# Nanobody design against a Halobacillus DUF3221 domain-containing protein

Target, the DUF3221 domain-containing protein from Halobacillus: MKRALFFFLMILIFTACHPGQGEGGLLSKKQVLTIKPDADYIEMKDGAVYTHGVDWIEEKDYTKGERVGIVEEGMANHLPVGAELYTTKEPSGVLIAEYSGDTKRYLVAMGE

Starting nanobody, numbered sequentially along its chain: EVQLVESGGGLVQAGGSLRLSCVASGITNISEYMAWYRQPPGNERDWVATIILGLTFYADSVKGRFTVSRDNAKNTLYLQMNSLEPEDTATYYCWDRQRRIWGQGTLVTVSS

Co-folded model of the target and the binder:
């Protein structure tokens, strides 16, 4: 057990030392929360995780695109259930969330 | 039934170029979250490139040499591979993350 735990921990440590090596170059929710425990996130059904508070996307102009979903129970930790999720027309990796007349921008959580 | 079919693989000399196609059938549009993976002979499947909401990013080993793109009118994902090296020899797979389906693969062999 201790050797198996040590080997398992070594694998997790190497993965954590390269937090950007999630599946397909994307970070999992666990990896996102390991990096920032209070991250404001959306986890989409395909497993992609998006985070709010990325300074450089807040300064860009985006054109709201198609609606791709609505926040369901358990998808987000800050957005209310029923918030609408839109793409941008630009190739950005960004979701625009709309709720109660407000908007927030969420960037896909990528590895480095 | 949704199916992904890769094509464009073959034998190519080192330094050469090749373009892979992944054609989706049974759907109107390919998913926003698509990826390319490869499996070298005798090795595990490795991530190559991702396109998600128009944003593209790549494994370090292929950056600057490979380009992913999509043509929605043809339901096709592309992988342009330039400056090929013998270590790029692998079976290349298209991955639809949203639908969680793999293509059957196309073999690329790069000779010295």
């Amino acid at each position: 057990m201790k050797r198996a735990l040590f080997f398992f921990l070594m694998i997790l440590i190497f993965t954590a030392c390269h937090p950007g090596q999630g599946e397909g170059g994307l970070l999992s929710k666990k990896q996102v929360l390991t990096i920032k425990p209070d991250a404001d996130y959306i986890e989409m059904k395909d497993g992609a995780v998006y985070t709010h508070g990325v300074d450089w996307i807040e300064e860009k102009d985006y054109t709201k695109g198609e609606r791709v979903g609505i926040v369901e129970e358990g998808m987000a930790n800050h957005l209310p259930v029923g918030a609408e999720l839109y793409t941008t027309k630009e190739p950005s990796g960004v979701l625009i969330a709309e709720y109660s007349g407000d908007t927030k921008r969420y960037l896909v959580a990528m590895g480095e | 039934e949704v199916q992904l079919v890769e094509s464009g693989g073959g034998l190519v000399q080192a330094g050469g170029s090749l373009r892979l196609s992944c054609v989706a059938s049974g759907i109107t549009n390919i998913s926003e979250y698509m990826a390319w993976y490869r499996q070298p002979p005798g090795n595990e499947r490795d991530w190559v490139a991702t396109i998600i909401l128009g944003l593209t990013f790549y494994a370090d080993s292929v950056k600057g040499r490979f380009t992913v793109s999509r043509d929605n009118a043809k339901n096709t994902l592309y992988l342009q591979m330039n400056s090929l090296e013998p270590e790029d020899t692998a079976t290349y797979y298209c991955w639809d993350r949203q639908r969680r389906i793999w293509g059957q693969g196309t073999l690329v062999t790069v000779s010295s």

Every structure and binding outcome here is predicted by computation, and none is measured in an experiment.

## 1. Candidate L53V

Q: Is L53V predicted to improve on the starting design?

A: No, it is a large step backward. In the binder's CDR2 loop, L53 rests against target Y50, G93 and L95, while its backbone hydrogen-bonds to that of target S92 and G93. With valine, no reliable binding position emerges. Its shorter, beta-branched side chain may fail to reach this surface. The starting design remains the running best.

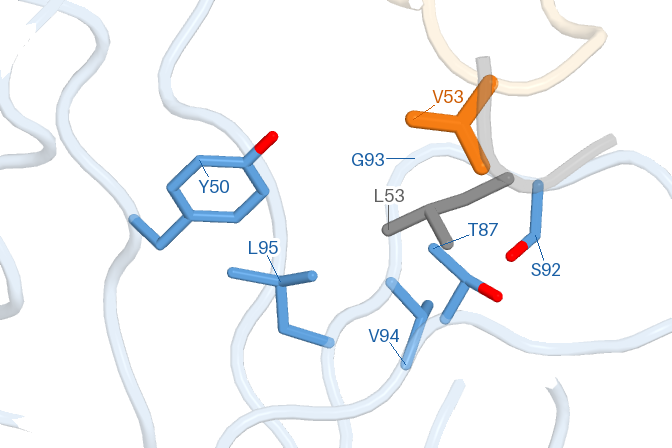
L53V, with the old side chain in gray, the new one in orange, and target residues including Y50, G93 and L95 in blue. Here and below, any dashes link polar atoms that lie close in one sampled model; a bond that most other predictions lack is treated as absent in the text.

## 2. Candidate E32P, Y33N, A55L reversed: L55A

Q: What affinity change is expected from E32P, Y33N and L55A together?

A: An increase. In CDR1, Y33 lies against target D46, whereas N33 hydrogen-bonds to it, a natural pairing of amide and acid. Position 32 has no lasting contact either way. In CDR2, L55 gives up its packing against target G93 and M110, and alanine only grazes the target's P91–G93 loop. Binder I52 and R97 take over from F57 against target L26, and F57 reaches target V108. No single replacement can claim the gain, and all three carry forward.

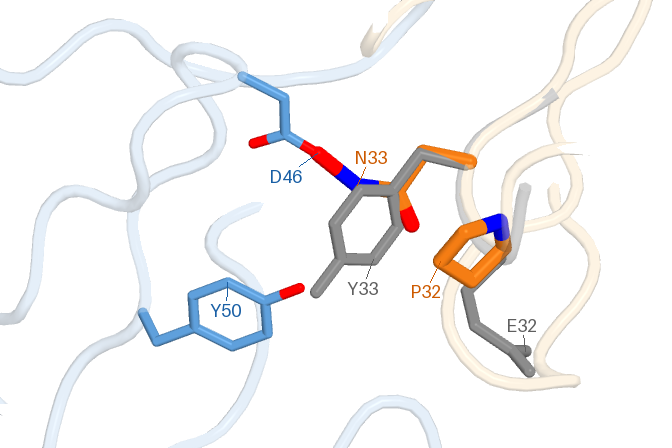
Y33N and E32P, with target D46 and Y50.

## 3. Candidate I52Y, A55L, Q98T

Q: Would I52Y, A55L and Q98T be worth keeping for binding?

A: No, predicted binding declines sharply. In the running best, CDR2's I52 nestles against target L26 and V108, while A55 and CDR3's Q98 make only glancing contacts. The candidate cannot be placed on the target with confidence. Tyrosine may be too bulky for isoleucine's site, although the three effects cannot be separated.

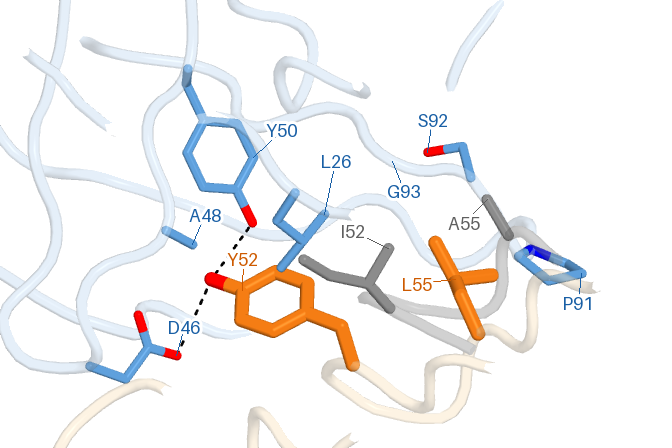
I52Y and A55L, with target residues including L26, A48 and P91–G93.

## 4. Candidate I52L, G54F, R100H

Q: What is the verdict on I52L, G54F and R100H?

A: Unfavourable, with much weaker predicted binding. Position 52 trades target L26 and V108 for A48, F54 reaches target V68 and T87, and position 100 in CDR3 loses its faint contacts. The binder shifts, breaking N33's hydrogen bond to target D46 and L53's contacts with target Y50 and G93. The new packing apparently fails to repay these losses.

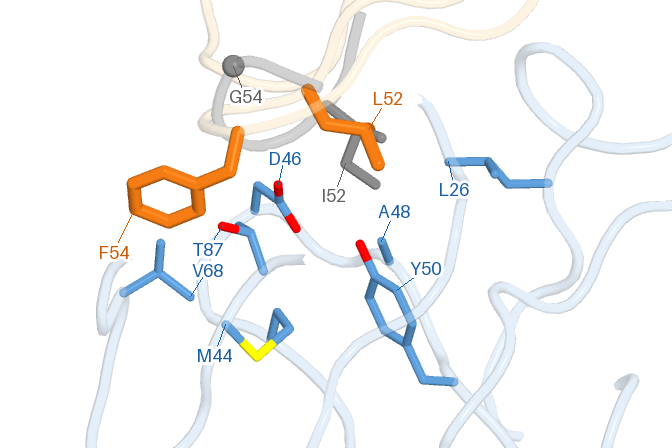
I52L and G54F, with the old binder laid onto the new pose near target L26, A48, V68 and T87.

## 5. Candidate A55M

Q: Does A55M weaken or strengthen modelled binding?

A: Neither; it holds about steady. Methionine settles against target S92 and G93, which alanine only brushes, and binder D60 is no longer near the like charge of target E112. These seemingly helpful changes bring no clear benefit, perhaps because serine and glycine offer little nonpolar surface to bury. A55 stays.

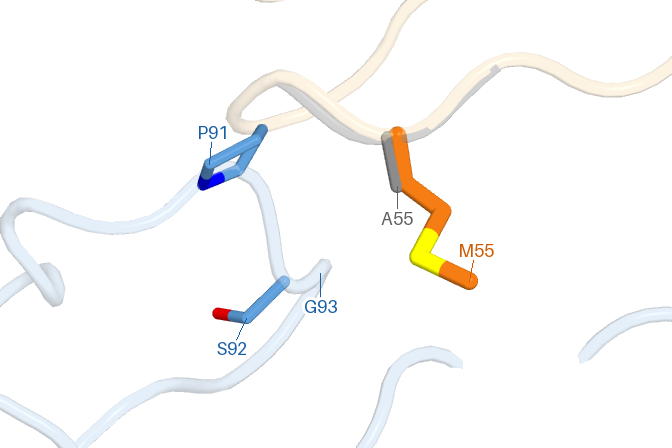
A55M, with target P91, S92 and G93.

## 6. Candidate L53G

Q: True or false: L53G is predicted to cost the nanobody some binding.

A: True, and the loss is large. Glycine keeps neither leucine's packing against target Y50, G93 and L95 nor its backbone hydrogen bond to G93. Binder I52 also leaves target L26, though Q98 gains contact with target D46. Together with the valine result, this suggests that position 53 needs a substantial side chain.

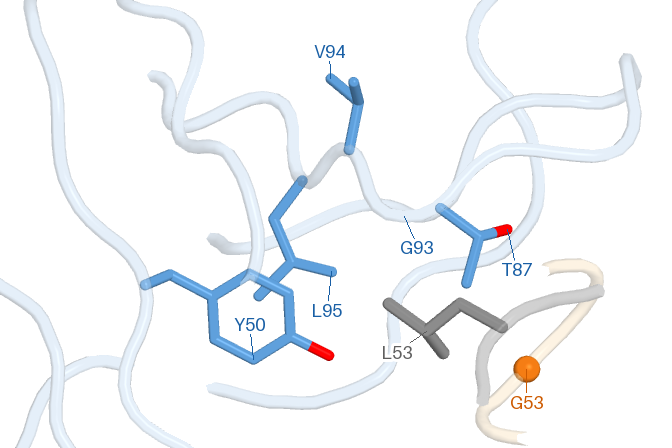
L53G, with target residues including Y50, G93 and L95.

## 7. Candidate L53Y

Q: Is L53Y predicted to be an improvement on the running best?

A: Yes, an improvement. Tyrosine exchanges leucine's partners for target V68 and T87. Its broad, rigid ring plausibly covers their methyl groups well enough to outweigh losses elsewhere: binder T50 drops its hydrogen bond to the backbone of target G24, and I52 leaves target L26 and V108. Y53 joins P32, N33 and A55 in the running best.

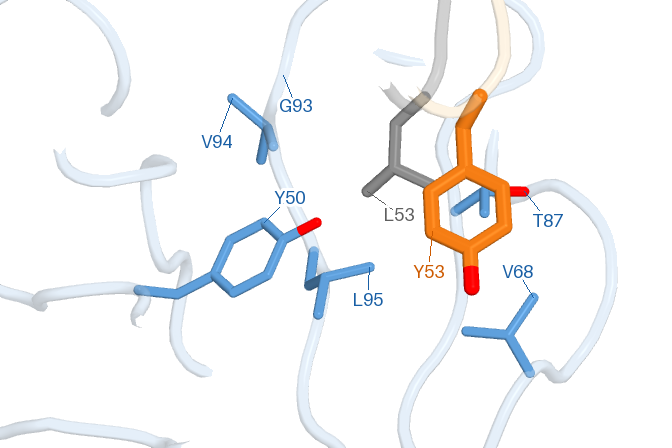
L53Y, with target residues including Y50, V68, T87 and L95.

## 8. Candidate A59F

Q: What is the expected affinity change for A59F?

A: None to speak of. A59, at the end of CDR2, just skims target E112, and phenylalanine finds no consistent partner. Framework Y37 gains a hydrogen bond to the backbone of target G24, but the added ring seems to have nothing to cover. The running best keeps A59.

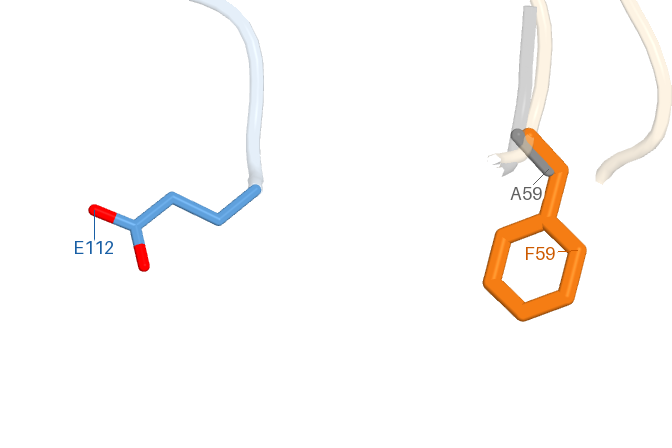
A59F, with target E112.

## 9. Candidate Y58T, W95Y, R100Y

Q: If Y58T, W95Y and R100Y were adopted, would they be worth keeping?

A: No, computed binding falls steeply. Position 58 has no stable contact before or after. In CDR3, Y95 gains a hydrogen bond to target H18 and contact with P19, while Y100 leans on target H18 in place of arginine's hydrogen bond to the backbone of target K45. Losing that bond may matter, but contacts are mostly gained, so they do not readily explain the fall.

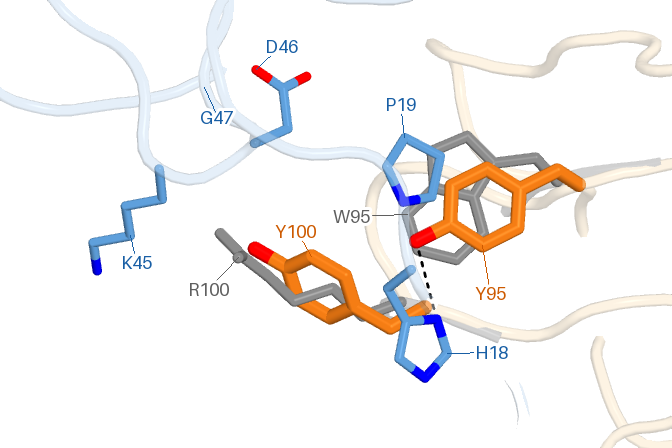
R100Y and W95Y, with target residues including H18, P19 and K45.

## 10. Candidate N33Y, Y53G, A55L

Q: What is the verdict on N33Y, Y53G and A55L?

A: Unfavourable: binding is predicted to be far weaker. The candidate removes both the amide that hydrogen-bonds to target D46 and the ring that covers target V68 and T87, and it enlarges the residue against target P91 and S92. No trustworthy complex results. Disturbing CDR1 and CDR2 together probably leaves too little to position the binder.

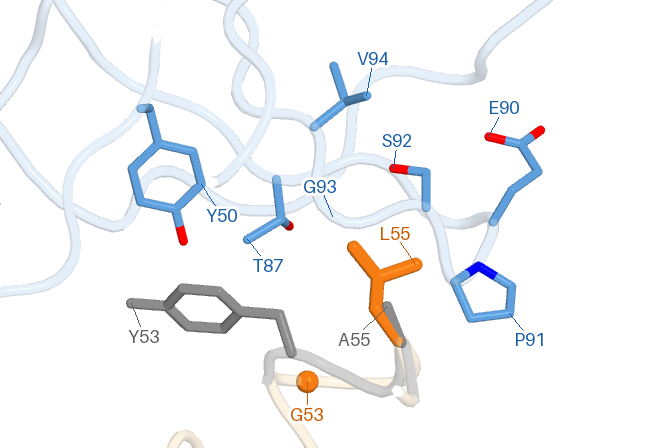
A55L and Y53G, with the variant laid onto the earlier design's pose near target T87, P91 and S92.

## 11. Candidate Y53M

Q: Is Y53M expected to weaken or strengthen binding?

A: To weaken it greatly. Where tyrosine sits against target V68 and T87, methionine only grazes target Y50 and T87. New hydrogen bonds from binder Y37, T50 and R97 to the target's E23–G24 backbone do not compensate. Length and hydrophobicity alone seem insufficient here, as a flexible chain lacks the ring's flat face.

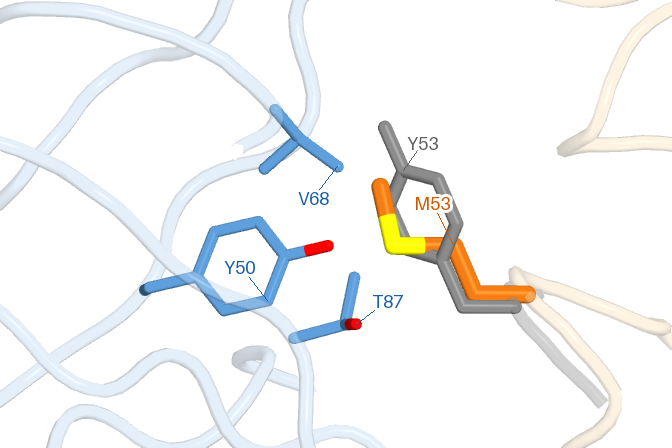
Y53M, with target Y50, V68 and T87.

## 12. Candidate G54P

Q: True or false: G54P would cost the binder some predicted affinity.

A: True, a great deal. Proline presses against target P91, which glycine scarcely reaches, but the binder moves and Y53 loses target V68 and T87. Proline restricts the backbone, so a likely reading is that glycine's flexibility lets CDR2 place the neighbouring ring.

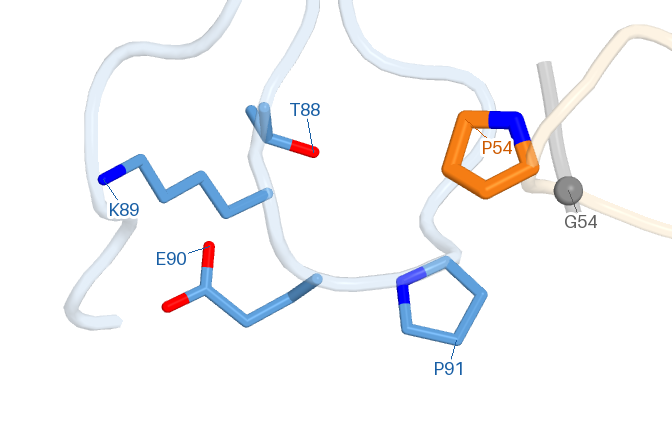
G54P, with target T88, K89, E90 and P91.

## 13. Candidate R100E

Q: Is R100E predicted to improve on the running best?

A: No, it is a step backward. Arginine hydrogen-bonds to the backbone of target K45, whereas glutamate makes no lasting contact. Its carboxylate cannot donate such a bond and may be unwelcome near target D46. A new bond from binder R97 to the backbone of target G47 does not make up the difference.

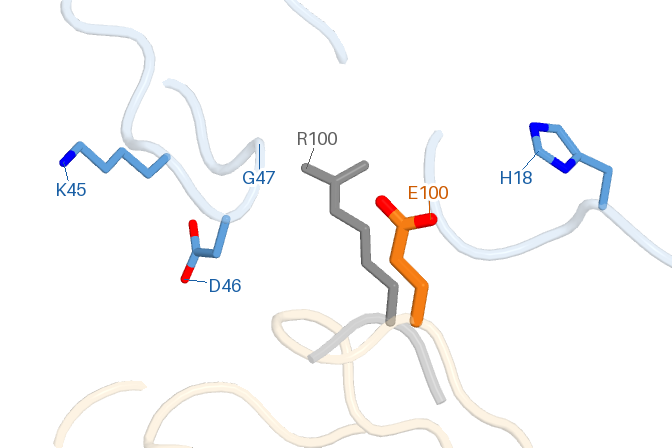
R100E, with target H18, K45, D46 and G47.

## 14. Candidate N33Q, A59R, R100F

Q: What affinity change is expected from N33Q, A59R and R100F?

A: A large decrease. Glutamine, one carbon longer than asparagine, touches target D46 without the hydrogen bond. F100 loses arginine's bond to the backbone of target K45, and R59 only skims target E112 despite their opposite charges. The binder shifts, and its R97 loses a bond to the backbone of target D46. The combined loss of polar contacts on this loop is a plausible cause.

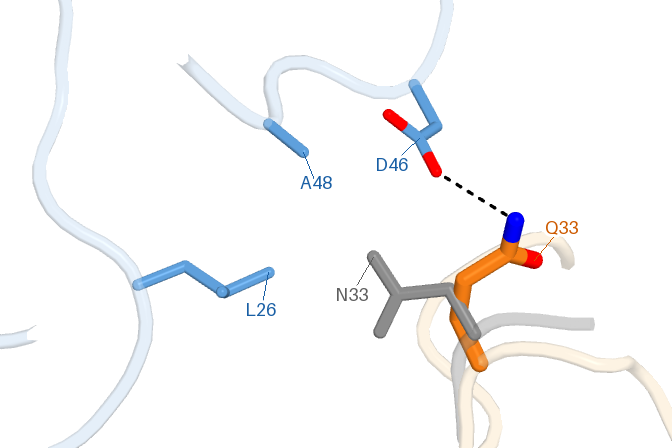
N33Q, with target L26, D46 and A48.

## 15. Candidate Y53G, A55F, R100F

Q: Would Y53G, A55F and R100F be worth adopting?

A: No, modelled binding declines severely, and no dependable bound arrangement appears. The ring against target V68 and T87 is gone, as is the hydrogen-bond donor to target K45, and phenylalanine may crowd target P91 and S92. The earlier L53G result makes glycine a strong suspect, though it is not isolated here.

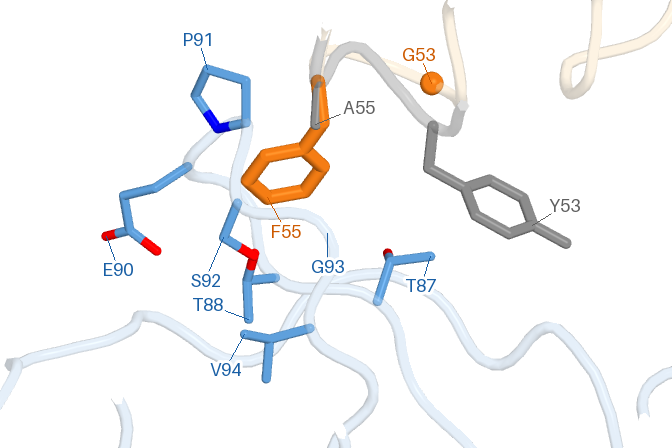
Y53G and A55F, with the variant laid onto the earlier design's pose near target T87, P91 and S92.

## 16. Candidate F57I

Q: Does F57I weaken or strengthen predicted binding?

A: Neither; it is roughly unchanged. In CDR2, F57 lies against target V108 and M110, while isoleucine meets target G25 and M110. As the binder shifts, T50 regains its bond to target G24 and I52 returns to target L26, but W47 leaves target M110 and A55 leaves target S92. The exchanges appear to balance, suggesting that this ring is dispensable. F57 stays in the running best.

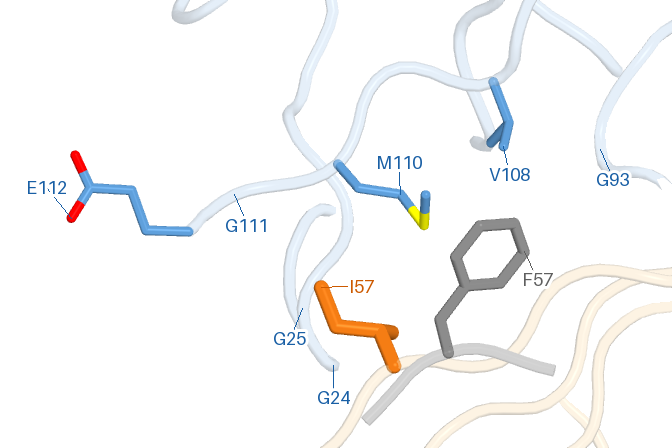
F57I, with target residues including G25, V108 and M110.

## 17. Candidate Q98H

Q: True or false: Q98H is expected to cost some binding.

A: True, predicted binding is lost. Both glutamine and histidine merely brush target D46 from CDR3, and binder Y37, T50 and R97 even gain hydrogen bonds to the target's E23–G24 backbone. The contacts leave this decline unexplained.

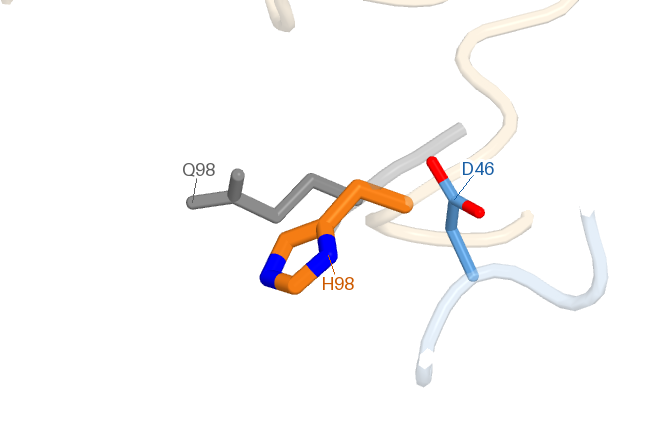
Q98H, with target D46.

## 18. Candidate N33Y

Q: What is the verdict on N33Y alone?

A: Strongly unfavourable for predicted binding. The compact amide that hydrogen-bonds to target D46 becomes a bulky ring, and the binder has no convincing placement. Tyrosine does fit against D46 in the starting design, so the replacements adopted since then may have left it less room.

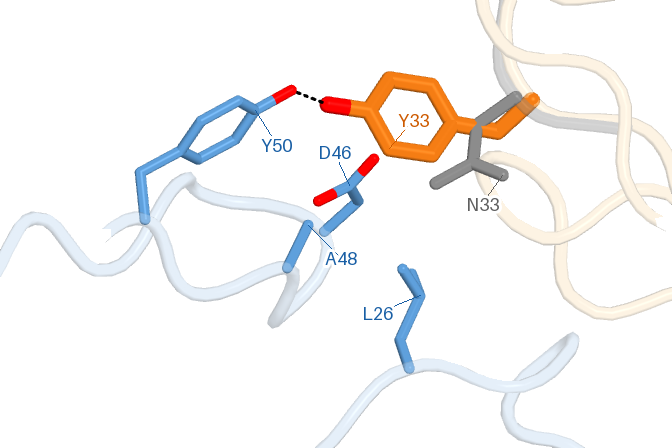
N33Y, with target L26, D46, A48 and Y50.

## 19. Candidate F57N

Q: Is F57N predicted to be an improvement on the running best?

A: Yes, an improvement. Asparagine gives up target V108, keeps contact with target M110, and hydrogen-bonds to the backbones of target G25 and G111. Glycines leave their backbone accessible, which probably suits a small amide better than phenylalanine or isoleucine. The binder shifts, bringing N33 snugly against target D46 and T50 onto target G24 and L26, while W47 leaves target M110. N57 is kept.

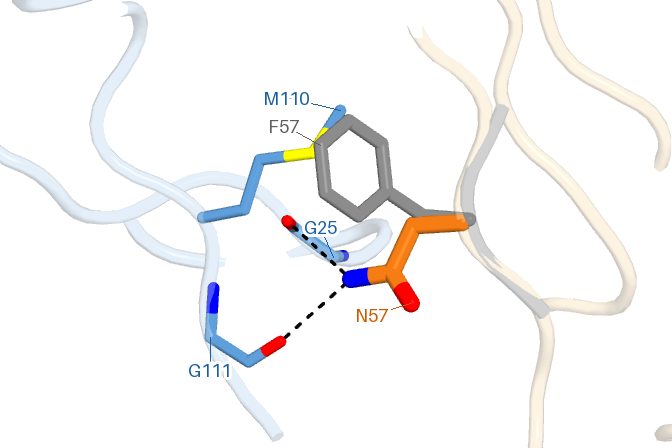
F57N, with the old binder laid onto the new pose beside target G25, M110 and G111.

## What the predictions favour

The overall best is candidate 19, carrying E32P, Y33N, L53Y, L55A and F57N. It is predicted to bind far better than the starting design, with a confidently modelled interface.

Final sequence: EVQLVESGGGLVQAGGSLRLSCVASGITNISPNMAWYRQPPGNERDWVATIIYGATNYADSVKGRFTVSRDNAKNTLYLQMNSLEPEDTATYYCWDRQRRIWGQGTLVTVSS

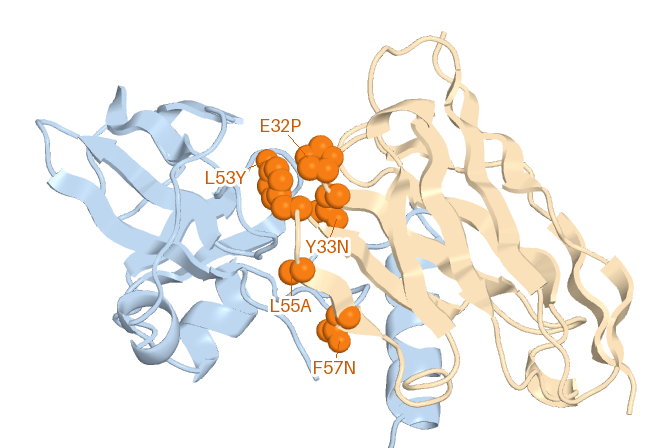
The final complex, with the target in pale blue, the binder in pale orange, and side chains that differ from the start as orange spheres.

In CDR2, the predictions favour tyrosine at 53 against target V68 and T87, a flexible glycine at 54, and asparagine at 57 to reach the backbones of target G25 and G111. Alanine suffices at 55. I52 rests on target V108, though its replacements are tested only in combinations. In CDR1, they favour the short amide of N33 facing target D46.

Around these positions, binder W47 and T50 hydrogen-bond to the backbone of target G24, R97 bonds to that of target E23, and Y37, W95 and W102 gather around target P19. Q98 and R100 are best retained, although R100 is not among the final design's main contacts.

The predictions argue against small or flexible side chains at 53, proline at 54, a return to tyrosine at 33, histidine at 98 and an acid at 100. Extra bulk at 55 or 59 brings no predicted gain. This target appears to want one well-placed aromatic ring, supported by compact polar side chains that hydrogen-bond to its loops.